Designing a small binder for a Coemansia thioesterase domain

A methionine sat on one of the target's helices, flanked in sequence by two acidic residues and close to the open edge of a β-strand. That was the site on a thioesterase domain-containing protein from Coemansia, and facing it was a 90-residue minibinder. Every structure and binding effect here was computed, and none was measured.

Here is the target: MASFQMISRDPARMRTTYGYKVDGHEVSRGCLDMEWISAVVRNTTLSMASPTMHGLETVTLSVNTVQPILVGTAVLIECQLLQQATTLKAQVVIRNANLPHTIYATGTHIMAFRGTAARL

And here is the starting binder: EDEDEDEDEDEERYPMTITISFRIRRRARREFRRIVEEFEESIRSISPGFSARQTSPDIAHVRIEFPGAGVKNQERYFKKALRIVDRLIQ

Predicted structure:
């Protein structure tokens, strides 16, 4: 099942949205586990922040879970990159694809290039 | 601009911090402290800055701090920390 895919990208607003339908491989007790949720928050925002350059490091990763994501759920993973002076900050919202007011998790990812991170 | 030849930047790295806030399952609420204490023992050599706090009967926060690390080690620590957290909330 090709369930994880980019649905839209708006480089002018520094936003990217992915779609994903939860399958049984990434679940614990019928719900997406925290390893998957946190890895997605980290990796999608790293990829967005440095598509052509490598060397970004995670400084802070914060994930807030609101409610479990059951197998079979179609979700949207909405990533927003915000640029700050010496760091990059990304925000992520994971919501139901069909019920847009249903929020499953939010995340914040603060990143810095190697060398810049030593100053934080 | 060729300050990349300064070879001590990797050695002066600051810690990476991971924070996870989650709802404790109803059946795990009584076991939270036992699981945390057991887990703190098992991860002391992996993550020196681990803490787990229960702020209400059903809400917990986990913080994991690592010594400064390069990108490769950061990925490894990230995966290890998340597996530890998943065991805590199960």
């Amino acid at each position: 099942m090709a369930s994880f895919q980019m649905i839209s990208r708006d480089p002018a607003r520094m936003r990217t949205t992915y779609g994903y339908k939860v399958d049984g491989h990434e679940v614990s007790r019928g719900c997406l586990d925290m390893e998957w949720i946190s890895a997605v928050v980290r990796n999608t925002t790293l990829s967005m922040a440095s598509p052509t350059m490598h060397g970004l490091e995670t400084v802070t990763l914060s994930v807030n879970t609101v409610q479990p994501i059951l197998v079979g759920t179609a979700v949207l993973i909405e990533c927003q990159l915000l640029q700050q002076a010496t760091t990059l900050k990304a925000q992520v919202v994971i919501r139901n694809a069909n019920l847009p007011h249903t929020i499953y998790a939010t995340g914040t990812h603060i990143m810095a290039f190697r060398g810049t991170a030593a100053r934080l | 601009e060729d300050e990349d030849e300064d070879e001590d930047e990797d050695e002066e790295r600051y810690p990476m911090t991971i924070t996870i806030s989650f709802r404790i399952r109803r059946r795990a609420r009584r076991e939270f402290r036992r699981i945390v204490e057991e887990f703190e023992e098992s991860i002391r050599s992996i993550s020196p800055g681990f803490s787990a706090r229960q702020t209400s009967p059903d809400i917990a926060h986990v913080r994991i701090e690592f010594p400064g690390a390069g990108v490769k080690n950061q990925e490894r620590y990230f995966k290890k920390a998340l597996r530890i957290v998943d065991r805590l909330i199960q």

The binder's first strand paired with the target's strand from V59 to T65. Its second helix lay against the target helix carrying that methionine, M34, along with E35, S38 and R42. Each trial made one or two swaps in the binder's best version so far, which we'll call the parent sequence.

We began with R25→V and D86→W. The binder's loop residue R25 had rested on the target's like-charged R29. D86, on the second helix, had sat against the target's acidic D33 and M34, hydrogen-bonding to the backbone of M34 and E35. The binder ended up with about the same predicted binding, so the parent sequence stayed. V25 made no lasting contact, while W86 leaned on the target's S28 and D33. Relief from charge repulsion may have been offset by the lost hydrogen bonds.

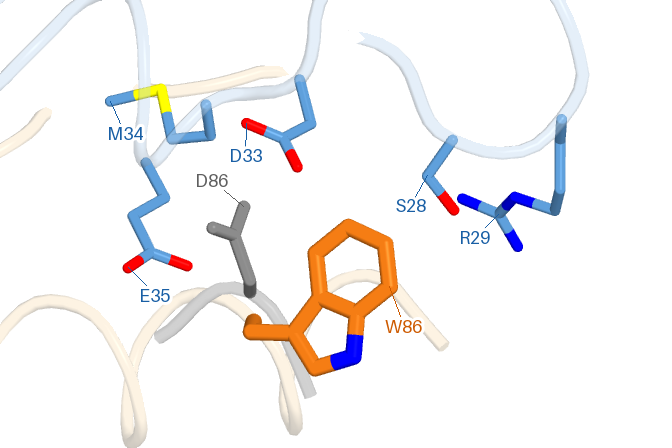
D86→W near the target's S28, D33, M34 and E35, with the old side chain gray, the new one orange and target residues blue. The close-ups each come from a single predicted structure, whose polar contacts are dashed; only those that persist from model to model count as bonds in the text.

Next came R25→L, again at the arginine facing the target's R29, with L82→F, at a helix leucine touching the target's E35 and S38. The model said this pair left the interface about as strong as before, and it was not kept. L25 had no regular partner. F82 additionally reached the target's M34 and L61, but the binder's I20 lost M34, so the ring may simply have redistributed the packing.

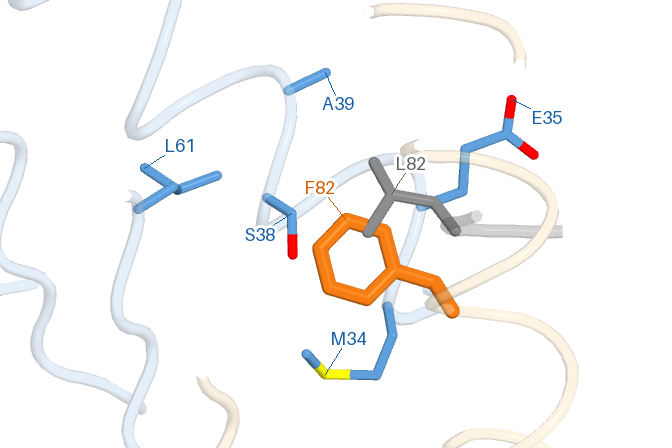
L82→F beside the target's M34, E35, S38 and L61.

Then we had R23→D and F78→D. R23, on the paired strand, had only grazed the target's T65, and the helix residue F78 had rested on the target's R42 and L61. This variant was predicted to associate far less readily and was dropped. The model could not place it reliably, leaving no contacts to read. Putting a charge against a leucine was plausibly costly, but either swap could have been responsible.

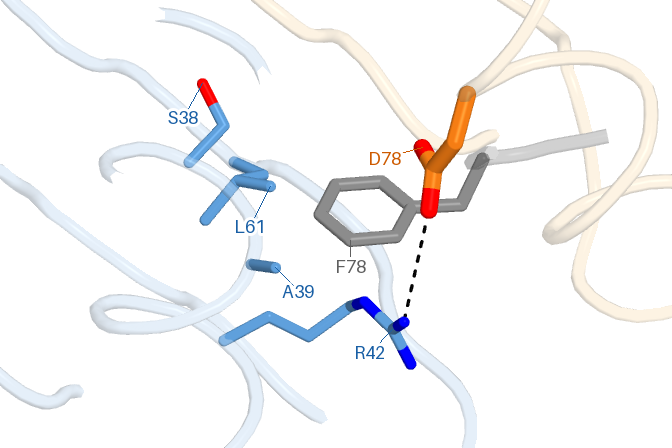
F78→D with the target's S38, A39, R42 and L61.

Y14→V changed a loop tyrosine that had touched the target's A117. As far as predicted binding went, the swap was neutral, and the tyrosine stayed. The valine met the target's V59 instead, apparently trading one small hydrophobic contact for another.

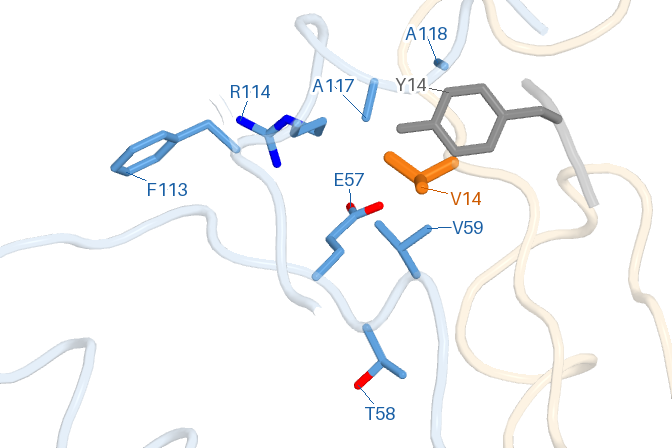
Y14→V near the target's V59, R114 and A117, with the old binder laid onto the new pose.

D86→N returned to the aspartate that sat by the target's D33 and bonded to the backbone of M34 and E35. Introduced into the parent sequence, it produced a predicted gain in binding and was carried forward. The asparagine kept a hydrogen bond to the target's M34 backbone, with no negative charge to oppose D33. That probably mattered in combination, since tryptophan had also removed the charge but had given up the backbone bonds.

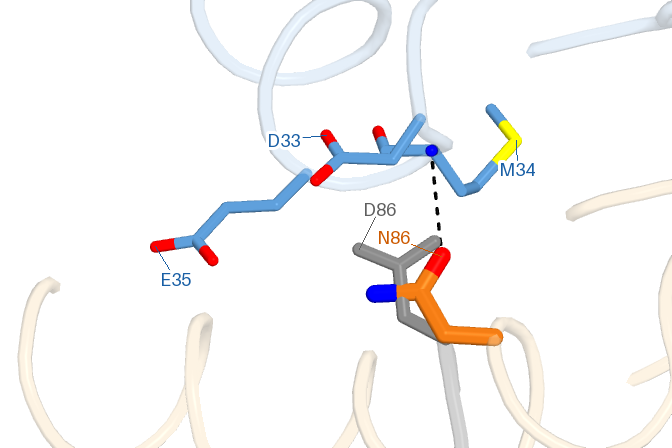
D86→N beside the target's D33, M34 and E35.

The following trial combined S21→T and I89→A. The strand residue S21 had hydrogen-bonded through the backbone with the target's V63 and T65 and touched N64. I89, in the binder's tail, had rested on the target's M34. The binder ended up with far better predicted binding, and both swaps joined the parent sequence. Each new residue kept its predecessor's contacts, and the binder's I20 now reached the target's V63. Threonine generally favors strands, and alanine might have eased crowding at M34, but the credit could not be divided.

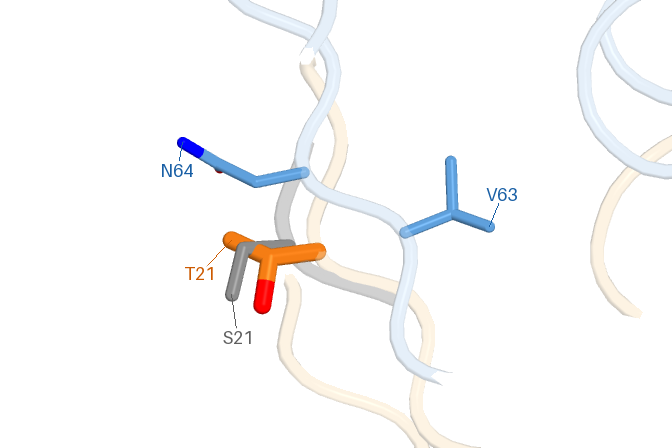
S21→T against the target's V63 and N64.

Now consider R13→E with R23→P. In this parent sequence, the loop residue R13 formed a salt bridge with the target's E57 and lay against its R114, while R23 just brushed T65. The model said the pair greatly weakened the interface, and it was discarded. E13 held no lasting contact. P23 settled on the target's T65, but the binder's T21 lost a hydrogen bond to that residue. Charge reversal near E57 and a proline disturbing the strand were both plausible causes.

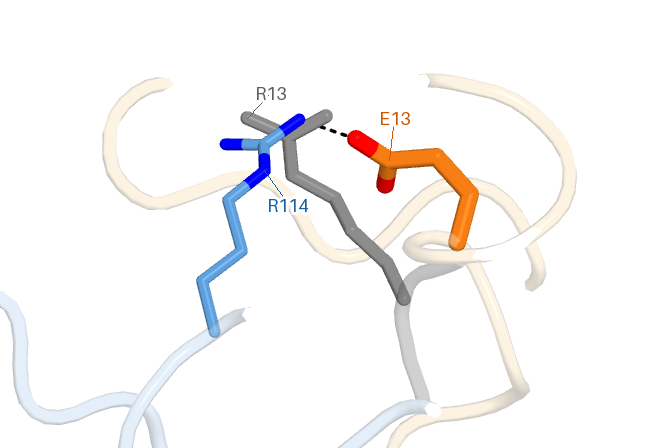
R13→E near the target's R114, with the old binder laid onto the new pose.

F78→L replaced a ring that by now covered the target's S38, A39, R42 and L61. The variant was predicted to associate about as readily as the parent sequence, which was retained. Of those partners the leucine kept only L61, while the binder's L82 picked up the target's S38. A hydrophobic side chain at L61 seemed sufficient here, even without a ring.

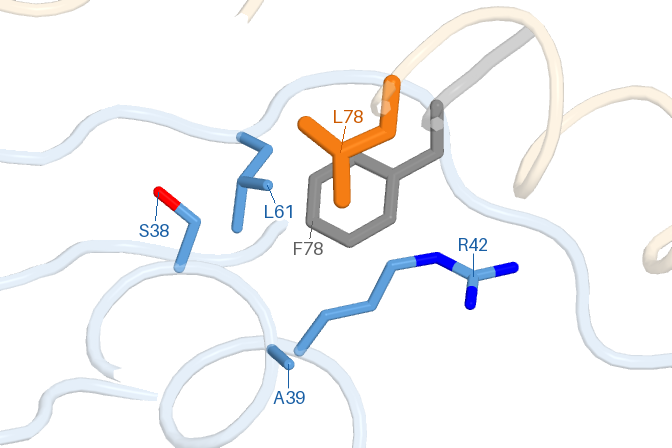
F78→L facing the target's S38, A39, R42 and L61.

F22→H altered a strand residue that had scarcely met the target's T65. For predicted binding this was detrimental, so the phenylalanine stayed. The histidine only skimmed the target's M34 and T65, and the binder's R13 lost its packing against the target's E57. The local contacts did not explain the loss, though a more polar ring might have supported the binder's fold less well.

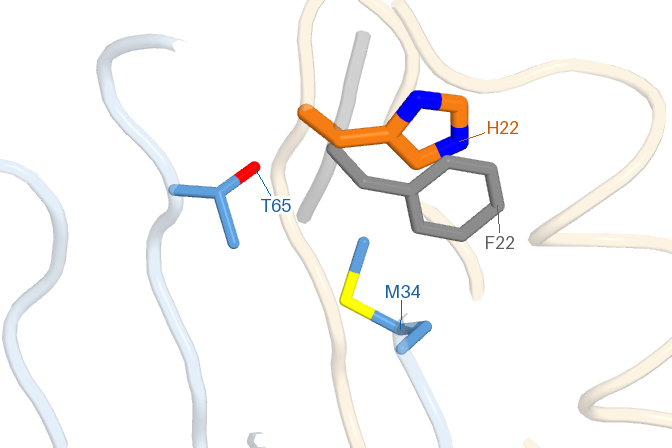
F22→H near the target's M34 and T65.

A89→K changed the tail alanine resting on the target's M34. It produced a large predicted loss in binding and was set aside. The lysine still touched M34, as the binder's I20 now did too, and the binder's R13 again stopped packing against the target's E57. A long, charged side chain probably suited the greasy methionine poorly, although the contacts alone did not account for so large an effect.

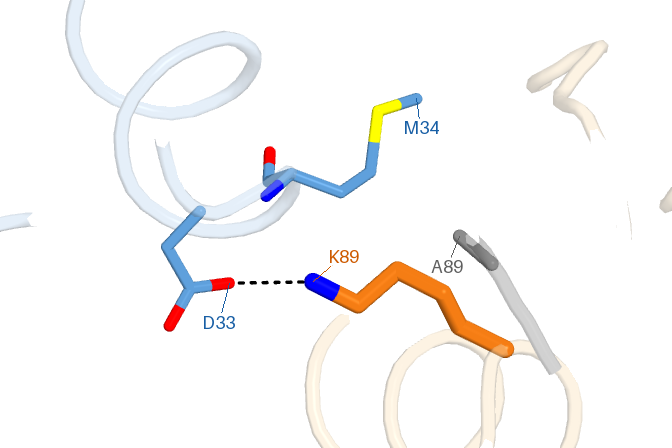
A89→K beside the target's D33 and M34.

With L82→M we returned to the helix, where the leucine now touched only the target's E35. The binder ended up binding better in the prediction, and methionine entered the parent sequence. It lay against both E35 and S38 of the target. Phenylalanine had reached those residues too, without a gain in its own double swap, so the advantage may have come from the fit of a flexible, unbranched chain.

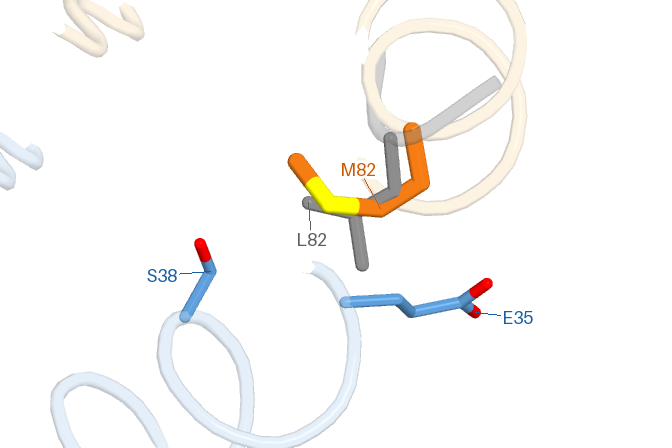
L82→M against the target's E35 and S38.

T21→S and M82→L restored two starting residues. The threonine had paired with the target's V63 and T65 and touched N64, and the methionine had spanned E35 and S38. The model said the interface weakened, so neither swap was kept. Serine preserved the strand contacts, but leucine lost the target's S38. Undoing the methionine swap could have explained this by itself, leaving threonine's own contribution unsettled.

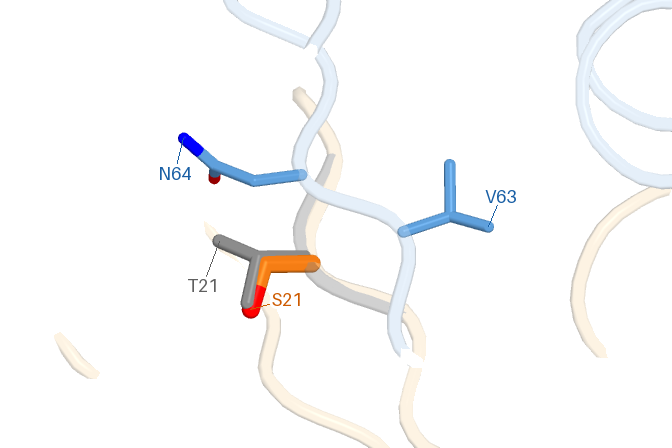
T21→S alongside the target's V63 and N64.

Another trial paired D8→E, at a loop position with no regular target partner, with M82→K, at the methionine lying on the target's E35 and S38. This variant was predicted to associate far less readily and was dropped. E8 remained out of contact. K82 formed a salt bridge with the target's E35 but lost S38. The lysine was the likelier cause, though it was not tested alone, and the cost of partly burying a charge may have outweighed the new bridge.

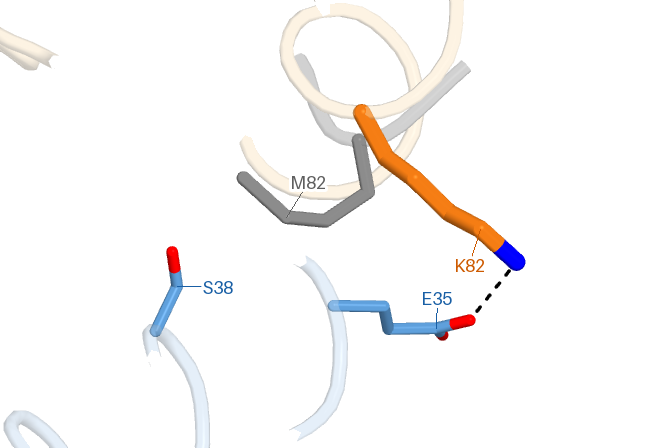
M82→K facing the target's E35 and S38.

I20→V shortened a strand residue that had rested on the target's V63. As far as predicted binding went, this was neutral, and the isoleucine remained. Valine touched the target's M34 instead. Both side chains are hydrophobic and favor strands, which probably made them interchangeable.

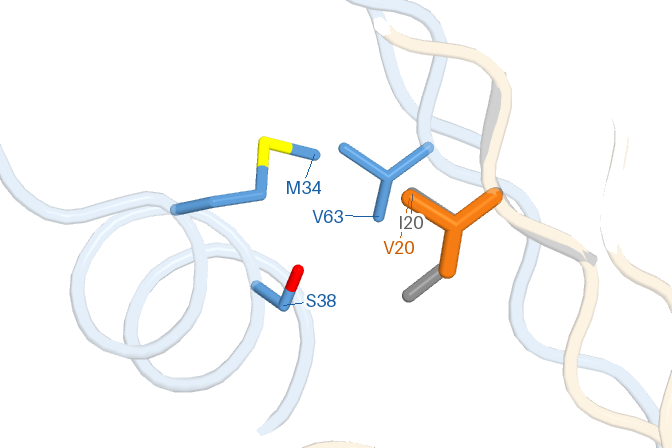
I20→V among the target's M34, S38 and V63.

V71→W put a large ring on the second helix, where valine had only brushed the target's L56 and E57. It produced no net change in predicted binding and was not adopted. The tryptophan merely grazed E57, so its extra surface apparently found little to cover.

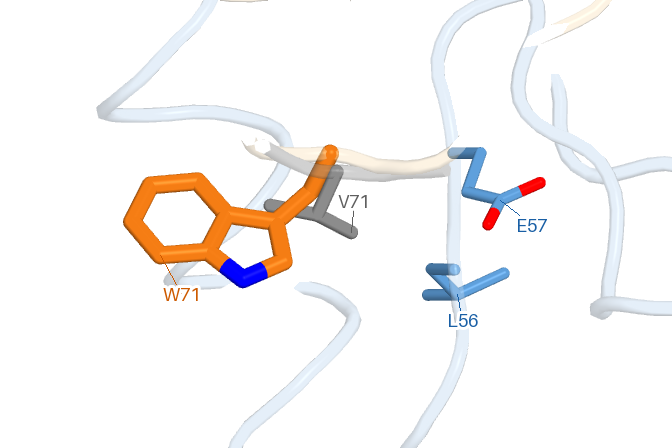
V71→W near the target's L56 and E57.

R13→S came together with F78→L. The arginine had bridged to the target's E57 and lain against R114, and the phenylalanine had covered the target's S38, A39, R42 and L61. The binder ended up with worse predicted binding, and the parent sequence stood. S13 hydrogen-bonded to the target's R114 but lost the E57 bridge, while L78 kept only L61. Because F78→L had been neutral alone, suspicion fell on the serine, though that earlier test preceded the methionine swap.

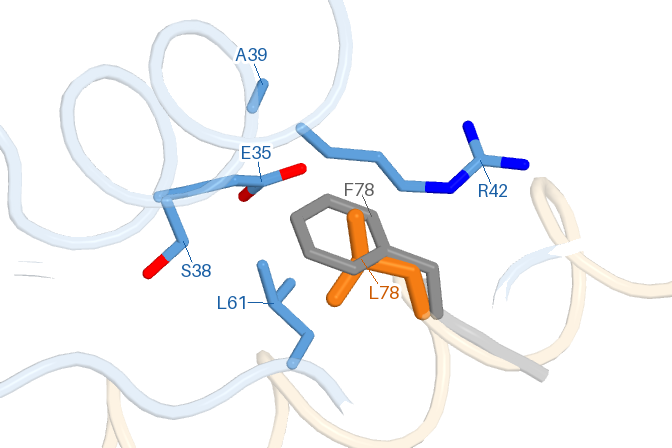
F78→L with the target's E35, S38, A39, R42 and L61.

The best design overall therefore carried S21→T, L82→M, D86→N and I89→A. It had a confidently modelled interface and was predicted to bind far better than the start.

Here is its sequence: EDEDEDEDEDEERYPMTITITFRIRRRARREFRRIVEEFEESIRSISPGFSARQTSPDIAHVRIEFPGAGVKNQERYFKKAMRIVNRLAQ

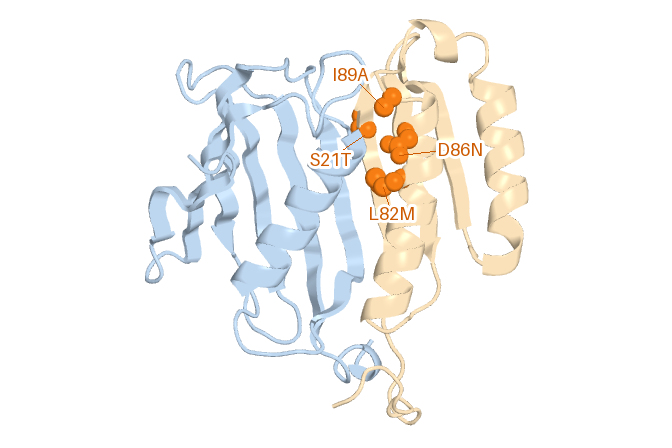
The whole final complex, with the target pale blue, the binder pale orange and the side chains that differ from the start as orange spheres.

So what did this target want? The predictions favored a binder strand whose positions 17, 19 and 21, all threonines in the best design, paired with the target's edge from V59 to T65. Along that strand they accepted isoleucine or valine at 20 and preferred phenylalanine to histidine at 22. On the binder's helix they favored a hydrophobic residue at 78 over the target's L61, methionine at 82 across E35 and S38, and a neutral hydrogen-bonding asparagine at 86 near the acidic D33. Alanine at 89 suited the target's M34. The binder's R13, E75 and K79 supplied salt bridges to the target's E57, R42 and E35, although only R13 was ever varied.

The predictions argued against lysine at binder position 89 and aspartate at 86. Less certainly, since these came in paired swaps, they disfavored charges at 78 and 82, proline or aspartate at 23, and losing the arginine at 13. Extra bulk at the peripheral position 71 brought no predicted benefit.